# Shaping a minibinder against a probable Fe(2+)-trafficking protein

A tryptophan lay on a helix of the target, a probable Fe(2+)-trafficking protein from Myxococcota, with phenylalanines and a loop nearby. A helical minibinder of 63 residues was modelled against this surface.

Target sequence: MSERLVKCIKLGREAPGMDRPPFKGELGQRLYDNVSKEAWRQWLEHSKMLINEYRLDMTHPAHQKTWFAECEKYFFGEGSEVPKEFKPVGEGGEDQK

Starting binder: GDEEDEEEERRRLMFAMVRRIKRLRRRGGRSPRTRRRIRDIINMAFILLPEEDIDEFMELLNQ

Backbone model:
């Protein structure tokens, strides 16, 4: 039994897909079809940062909605807000002090 | 250090979800609105908790 490969929209290459949709519904199905296990783990890590920074209570309906909206934007929208990587040569690293 | 912090966060989330569900069941556990809230929290647990914690989560909820 070989692992199922998906054309991961986040990584831009084929990679092992998830074993099952992460949740029910249209978004869960889209994720299953288009997102690799690796990209899903990256999102879960990113979402922990969002939960902490915005103080989301994942038992609260409005905060759950926010999480799902951010999930959809992360993979299928253009507005992922993960600031990183721009380790620009021009800015002199991170810290000037 | 960091390993203990990660384990604490994981357990904190699971127990917070269980505690909230049990409180919902005690205060308004039969209303349709409360049932929907409980289902939504369970769905979040299936998304956020590792498989290893899912069995414990379900056990805690059932008793």
């Amino acid at each position: 039994m070989s692992e199922r490969l998906v054309k991961c929209i986040k990584l831009g290459r084929e990679a092992p897909g998830m074993d099952r949709p992460p949740f029910k519904g249209e978004l869960g199905q889209r994720l299953y079809d288009n997102v690799s296990k690796e990209a899903w783990r990256q999102w879960l890590e990113h979402s922990k940062m969002l939960i902490n920074e915005y103080r989301l209570d994942m038992t609260h309906p409005a905060h759950q909605k926010t999480w799902f909206a951010e999930c959809e934007k992360y993979f299928f929208g253009e507005g992922s807000e993960v600031p990183k990587e721009f380790k620009p040569v021009g800015e002199g690293g991170e810290d000037q002090k | 250090g960091d390993e203990e912090d990660e384990e604490e966060e994981r357990r904190r989330l699971m127990f917070a979800m269980v505690r909230r569900i049990k409180r919902l069941r005690r205060r308004g556990g039969r209303s349709p609105r409360t049932r929907r809230r409980i289902r939504d929290i369970i769905n979040m647990a299936f998304i956020l908790l590792p498989e290893e914690d899912i069995d414990e989560f379900m056990e805690l909820l059932n008793q």

All structures and outcomes were computed, so statements about binding describe predicted interface quality, untested by experiment.

At the start, Met44, Ile47 and Leu48 on the binder's second helix gathered around the target's Trp67. The binder's Ile41 and Arg20 met Thr59 in the target's loop, and Arg20 also formed a salt bridge with the target's Asp57. Each step below changed the working design, meaning the best binder so far.

## 1. Isoleucine 41 to asparagine

Predicted binding was weaker, and the swap was dropped. Ile41 had rested against the target's Thr59, whereas the variant could not be placed reliably. A polar amide was probably a poor substitute for a branched hydrocarbon against this loop.

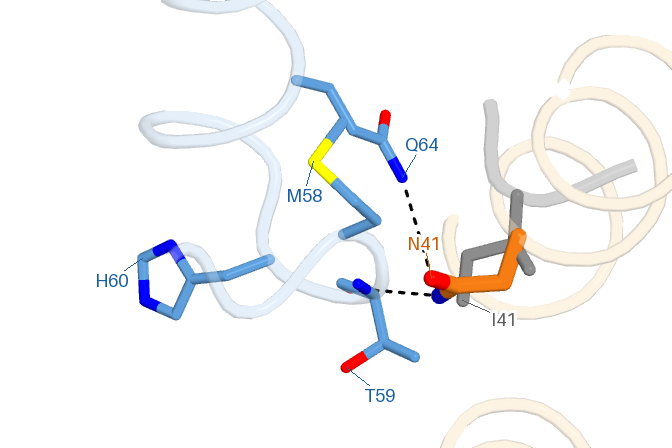
Isoleucine 41 to asparagine, with the old side chain gray, the new one orange, and target residues, including Thr59 and Gln64, blue. Throughout, dashed lines are the polar contacts of just the one model drawn; a bond that most other predictions lack is treated as absent in the text.

## 2. Isoleucine 41 to valine, isoleucine 47 to valine, glutamate 51 to lysine

Computed binding went down sharply, and no dependable pose emerged. Each valine removed a carbon, one beside the target's Thr59 and one beside its aromatic cluster of Phe23, Trp67 and Phe68. Glu51, on the binder's third helix, had lacked a stable partner. Looser packing was plausible, but no single swap could be blamed.

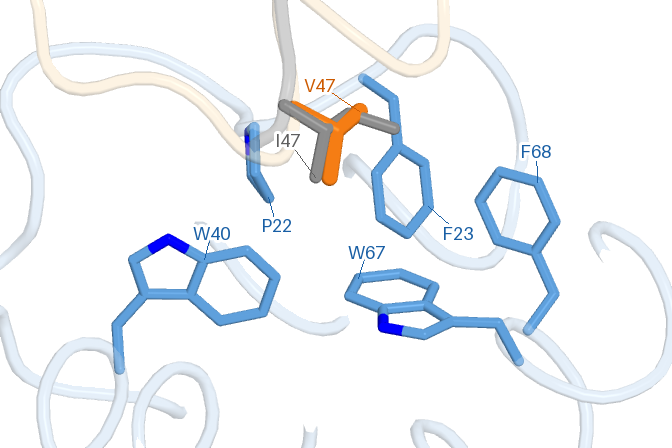
Isoleucine 47 to valine beside the target's Phe23, Trp67 and Phe68.

## 3. Asparagine 43 to glutamine

This swap was predicted to improve binding and entered the working design. Asn43, on the binder's second helix, had made no lasting contact, while Gln43 lay against the target's Phe23. The extra methylene apparently supplied the reach.

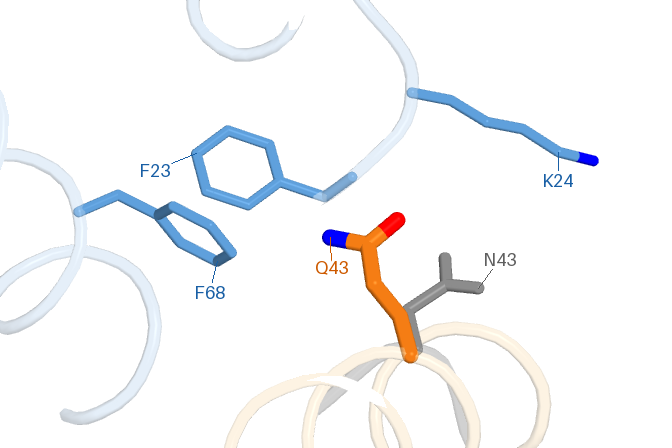
Asparagine 43 to glutamine near the target's Phe23, Lys24 and Phe68.

## 4. Glutamine 43 to histidine

Predicted binding was reduced, so Gln43 stayed. The binder sat differently, with His43 against the target's Lys48 instead of Phe23. A rigid ring may not have fitted where the flexible glutamine had.

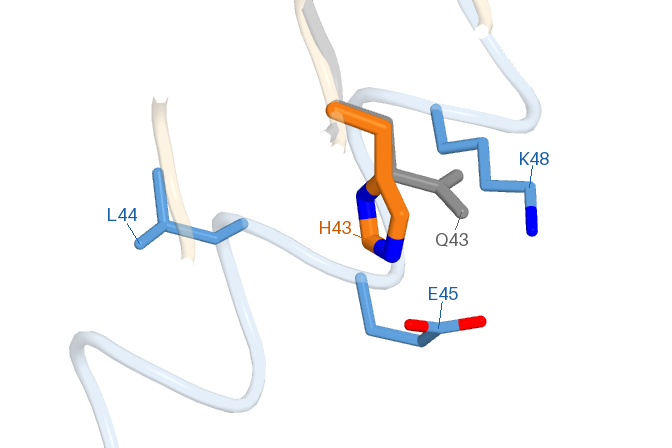
Glutamine 43 to histidine near the target's Leu44, Glu45 and Lys48, with the old binder overlaid on the new pose.

## 5. Arginine 20 to tyrosine

Tyrosine was predicted to impair binding and was discarded. In the working design, Arg20 on the first helix both touched and hydrogen-bonded to the target's Thr59. Tyr20 kept only the packing, leaving either the lost bond or the bulky, uncharged ring as a possible cause.

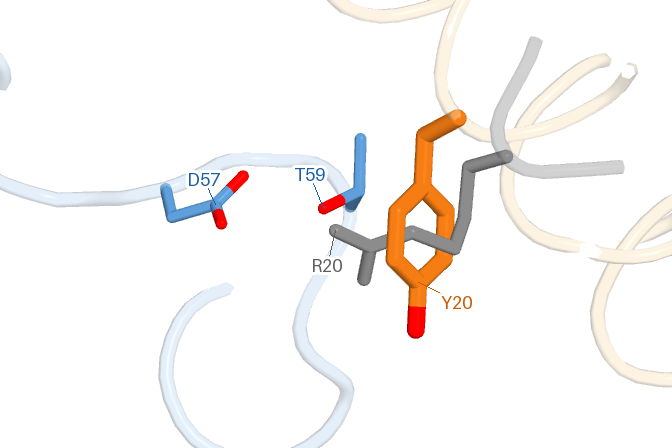
Arginine 20 to tyrosine beside the target's Asp57 and Thr59.

## 6. Arginine 20 to lysine

Computed binding went up, and Lys20 was kept. Like tyrosine, it leaned on the target's Thr59 without a hydrogen bond, so losing that bond could hardly explain step 5 alone. A flexible, positive side chain may have suited a loop carrying the target's acidic Asp57, although the contacts did not show why lysine surpassed arginine.

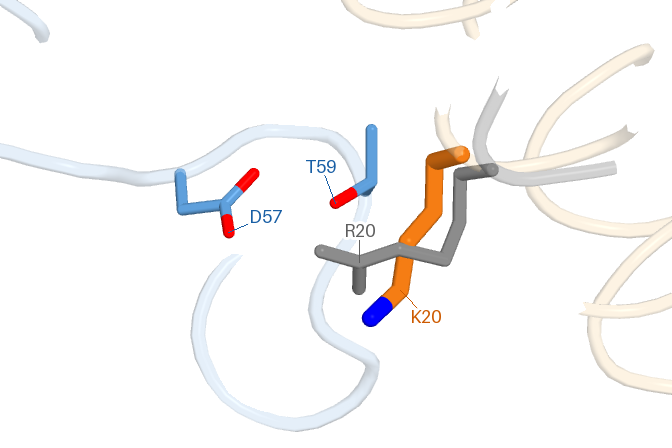
Arginine 20 to lysine beside the target's Asp57 and Thr59.

## 7. Aspartate 40 to asparagine

Predicted binding was essentially unchanged, and Asp40 remained. From the binder's second helix, both side chains only grazed the target's Gln64, suggesting that the charge mattered little there.

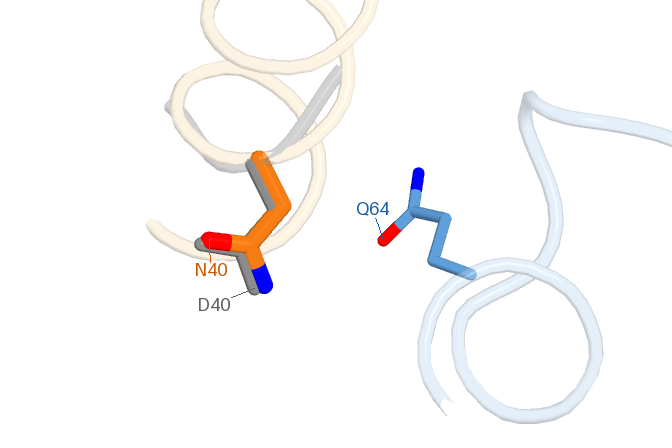
Aspartate 40 to asparagine near the target's Gln64.

## 8. Leucine 13 to isoleucine, isoleucine 47 to threonine, leucine 48 to isoleucine

Together these swaps weakened predicted binding and were set aside. The pose shifted: the binder's position 47 left the aromatic cluster to hydrogen-bond with the target's Lys48, and its position 48 lost the target's Met58 and Trp67. Position 13, on its first helix, had no regular contact in either form. The new polar bond seemingly did not repay the lost hydrophobic packing.

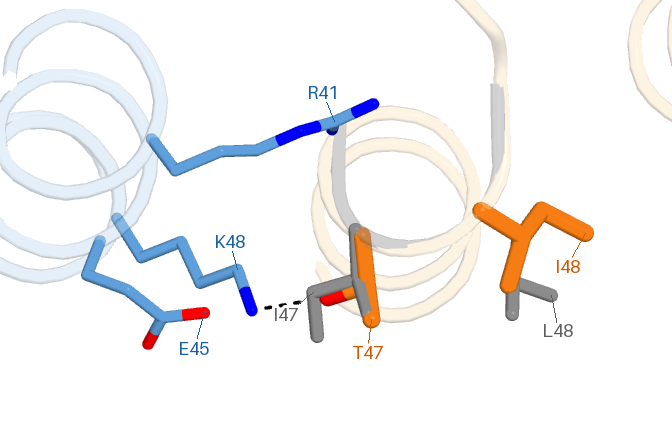
Isoleucine 47 to threonine and leucine 48 to isoleucine near the target's Arg41, Glu45 and Lys48, with the old binder overlaid on the new pose.

## 9. Methionine 17 to isoleucine, isoleucine 41 to serine, methionine 44 to tyrosine

Predicted binding was far weaker, with no trustworthy placement of the binder. Its Met17 had merely brushed the target's Met58 and Thr59, but its Met44 had nestled among the target's Met58, Gln64, Trp67 and Phe68. Tyrosine may have crowded that space while serine withdrew packing from Thr59, though the effects could not be separated.

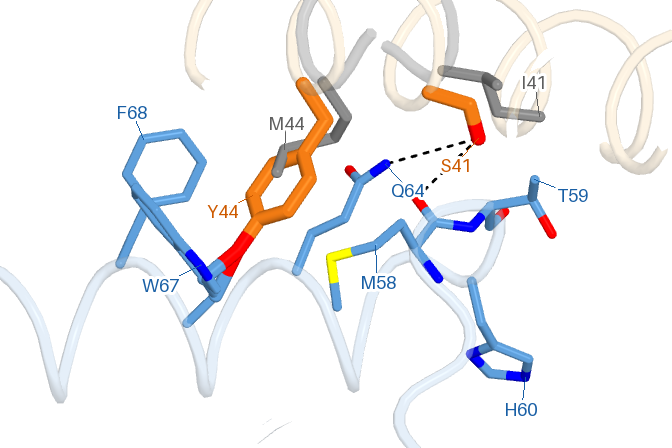
Methionine 44 to tyrosine and isoleucine 41 to serine near the target's Met58, Thr59, Trp67 and Phe68.

## 10. Alanine 16 to lysine, aspartate 40 to asparagine, phenylalanine 57 to leucine

Predicted binding was stronger, and all three swaps were carried forward. On the binder's first helix, Ala16 had scarcely reached the target's Thr59, whereas Lys16 formed a salt bridge with the target's Asp57. The binder's Asn40 still skimmed the target's Gln64, and its own position 57, on the third helix, stayed off the interface. The salt bridge was the likeliest contributor, but Lys16 was never tested alone.

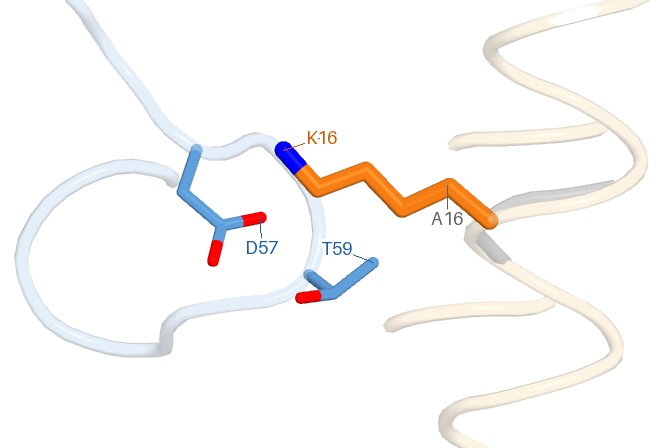
Alanine 16 to lysine beside the target's Asp57 and Thr59, with the old binder overlaid on the new pose.

## 11. Lysine 20 to glutamine, arginine 33 to lysine, isoleucine 47 to threonine

Computed binding fell steeply, and none of the swaps was kept. The binder's Gln20 still met the target's Thr59, and its position 33 remained unengaged. Its Thr47 hydrogen-bonded to the target's Pro22 backbone and touched the target's Trp40 and Trp67, but lost Phe23 and Phe68. As in step 8, threonine appeared ill suited to the aromatic cluster, although removing the charge at position 20 may also have counted.

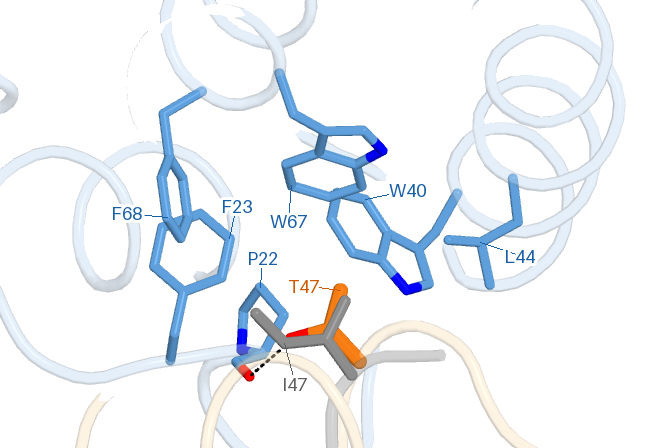
Isoleucine 47 to threonine among the target's Pro22, Phe23, Trp40, Trp67 and Phe68.

## 12. Methionine 44 to glutamate

This lone swap was predicted to impair binding severely. The binder moved, and its Glu44 held none of methionine's contacts with the target's Met58, Gln64, Trp67 and Phe68. Burying a carboxylate in such nonpolar surroundings was probably too costly, and Met44 was retained.

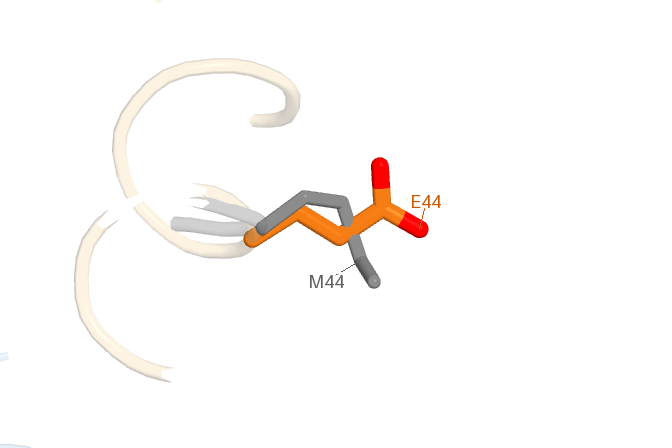
Methionine 44 to glutamate, with the old binder overlaid on the new pose and no target residue close enough to draw.

## 13. Arginine 33 to isoleucine

Computed binding stayed about level, and the working design kept Arg33. Neither side chain at this second-helix position engaged the target consistently, which probably explained the tolerance.

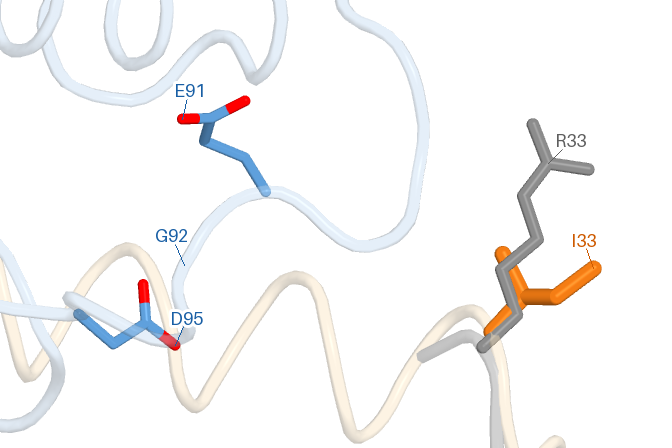
Arginine 33 to isoleucine with the target's Glu91, Gly92 and Asp95.

## 14. Arginine 36 to asparagine

Predicted binding hardly changed, so the swap was not adopted. One turn further along the binder's helix, Arg36 had no persistent target contact to lose, and asparagine gained none.

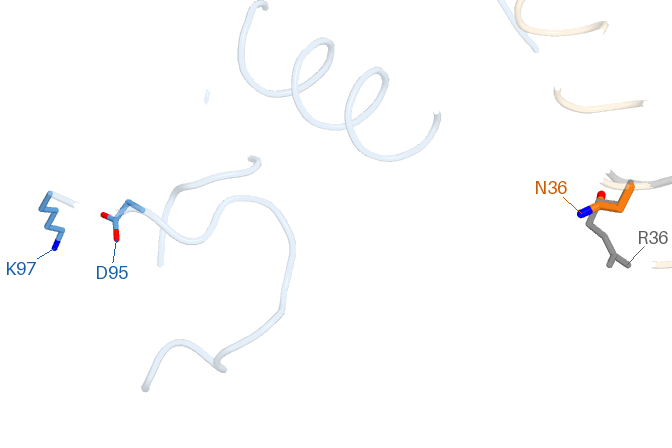
Arginine 36 to asparagine with the target's Asp95 and Lys97.

## 15. Arginine 33 to glutamate, asparagine 40 to leucine, isoleucine 41 to valine

Predicted binding was greatly reduced, and the set was dropped. The contacts did not explain this: the binder's Glu33 had no partner, its Leu40 grazed the target's Gln64, and its Val41 still met the target's Thr59. Valine at 41 had also featured in the large loss of step 2, making it a suspect, but it was never isolated.

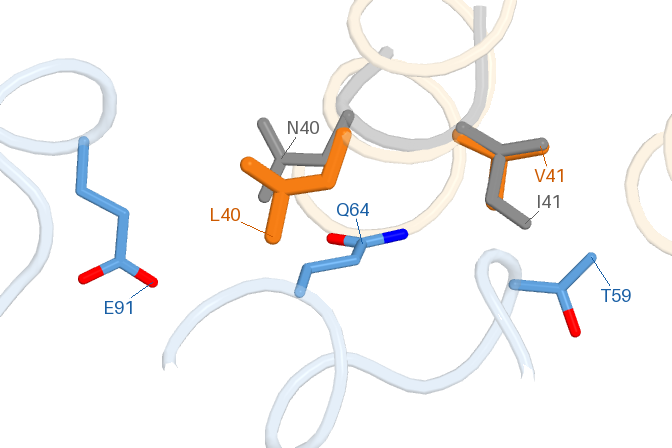
Isoleucine 41 to valine and asparagine 40 to leucine near the target's Thr59, Gln64 and Glu91.

## 16. Glutamate 3 to proline, glutamate 7 to arginine, glutamate 51 to glutamine

Predicted binding was improved, and all three swaps joined the working design. None of these positions, on the first and third helices, held the target before or after, but the binder's Lys16 gained packing against the target's Thr59. An indirect effect through net charge or helix placement was possible, with no clear credit to any one swap.

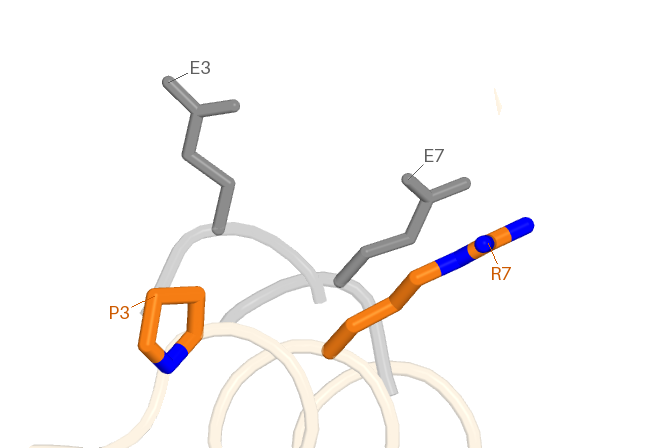
Glutamate 3 to proline and glutamate 7 to arginine, with no target residue close enough to draw.

## 17. Arginine 10 to tryptophan, methionine 44 to asparagine, leucine 48 to phenylalanine

Computed binding dropped a long way, leaving no credible pose. The binder's Arg10 had lain outside the interface, whereas its Met44 and Leu48 had both pressed against the target's Met58 and Trp67. A short amide and a bulky ring, introduced together, probably disrupted this hydrophobic core.

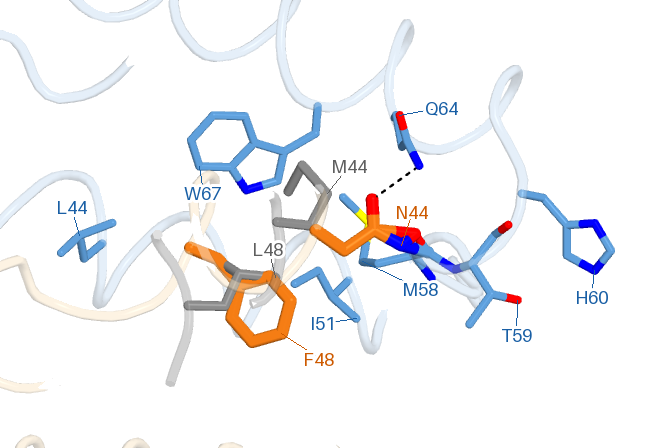
Methionine 44 to asparagine and leucine 48 to phenylalanine near the target's Met58, Gln64 and Trp67.

## What the target wanted from a binder

The best design came from step 16, with a confidently modelled interface and far stronger predicted binding than the start. It carried Pro3, Arg7, Lys16, Lys20, Asn40, Gln43, Gln51 and Leu57.

Final binder: GDPEDEREERRRLMFKMVRKIKRLRRRGGRSPRTRRRIRNIIQMAFILLPQEDIDELMELLNQ

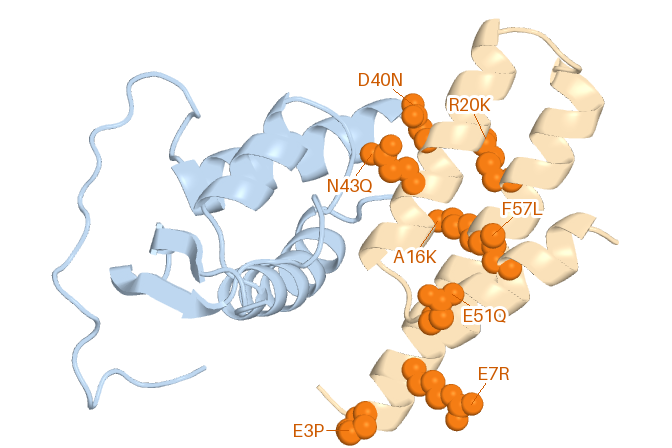
The final complex, with the target pale blue, the binder pale orange, and side chains that differ from the start as orange spheres.

The predictions favored keeping the binder's hydrophobic core: flexible Met44 among the target's Met58, Gln64, Trp67 and Phe68, branched Ile47 on the aromatic cluster, and Leu48 against the target's Met58 and Trp67.

Along the target's loop, they favored isoleucine at binder position 41 and lysine at 20, both against Thr59. Lysine at 16, paired with the target's Asp57, was probably helpful too. The binder's Met17 and Arg37 added packing on the target's Thr59 and Pro61, respectively. Glutamine was the preferred residue tried at 43, although its contact with the target's Phe23 did not persist in the final model.

The predictions argued against a negative charge at binder position 44, asparagine at 41, tyrosine at 20 and histidine at 43. On the weaker evidence of combined swaps, they also discouraged shrinking Ile41 or Ile47, reshaping Met44 or Leu48, and trading packing on the aromatic cluster for a hydrogen bond.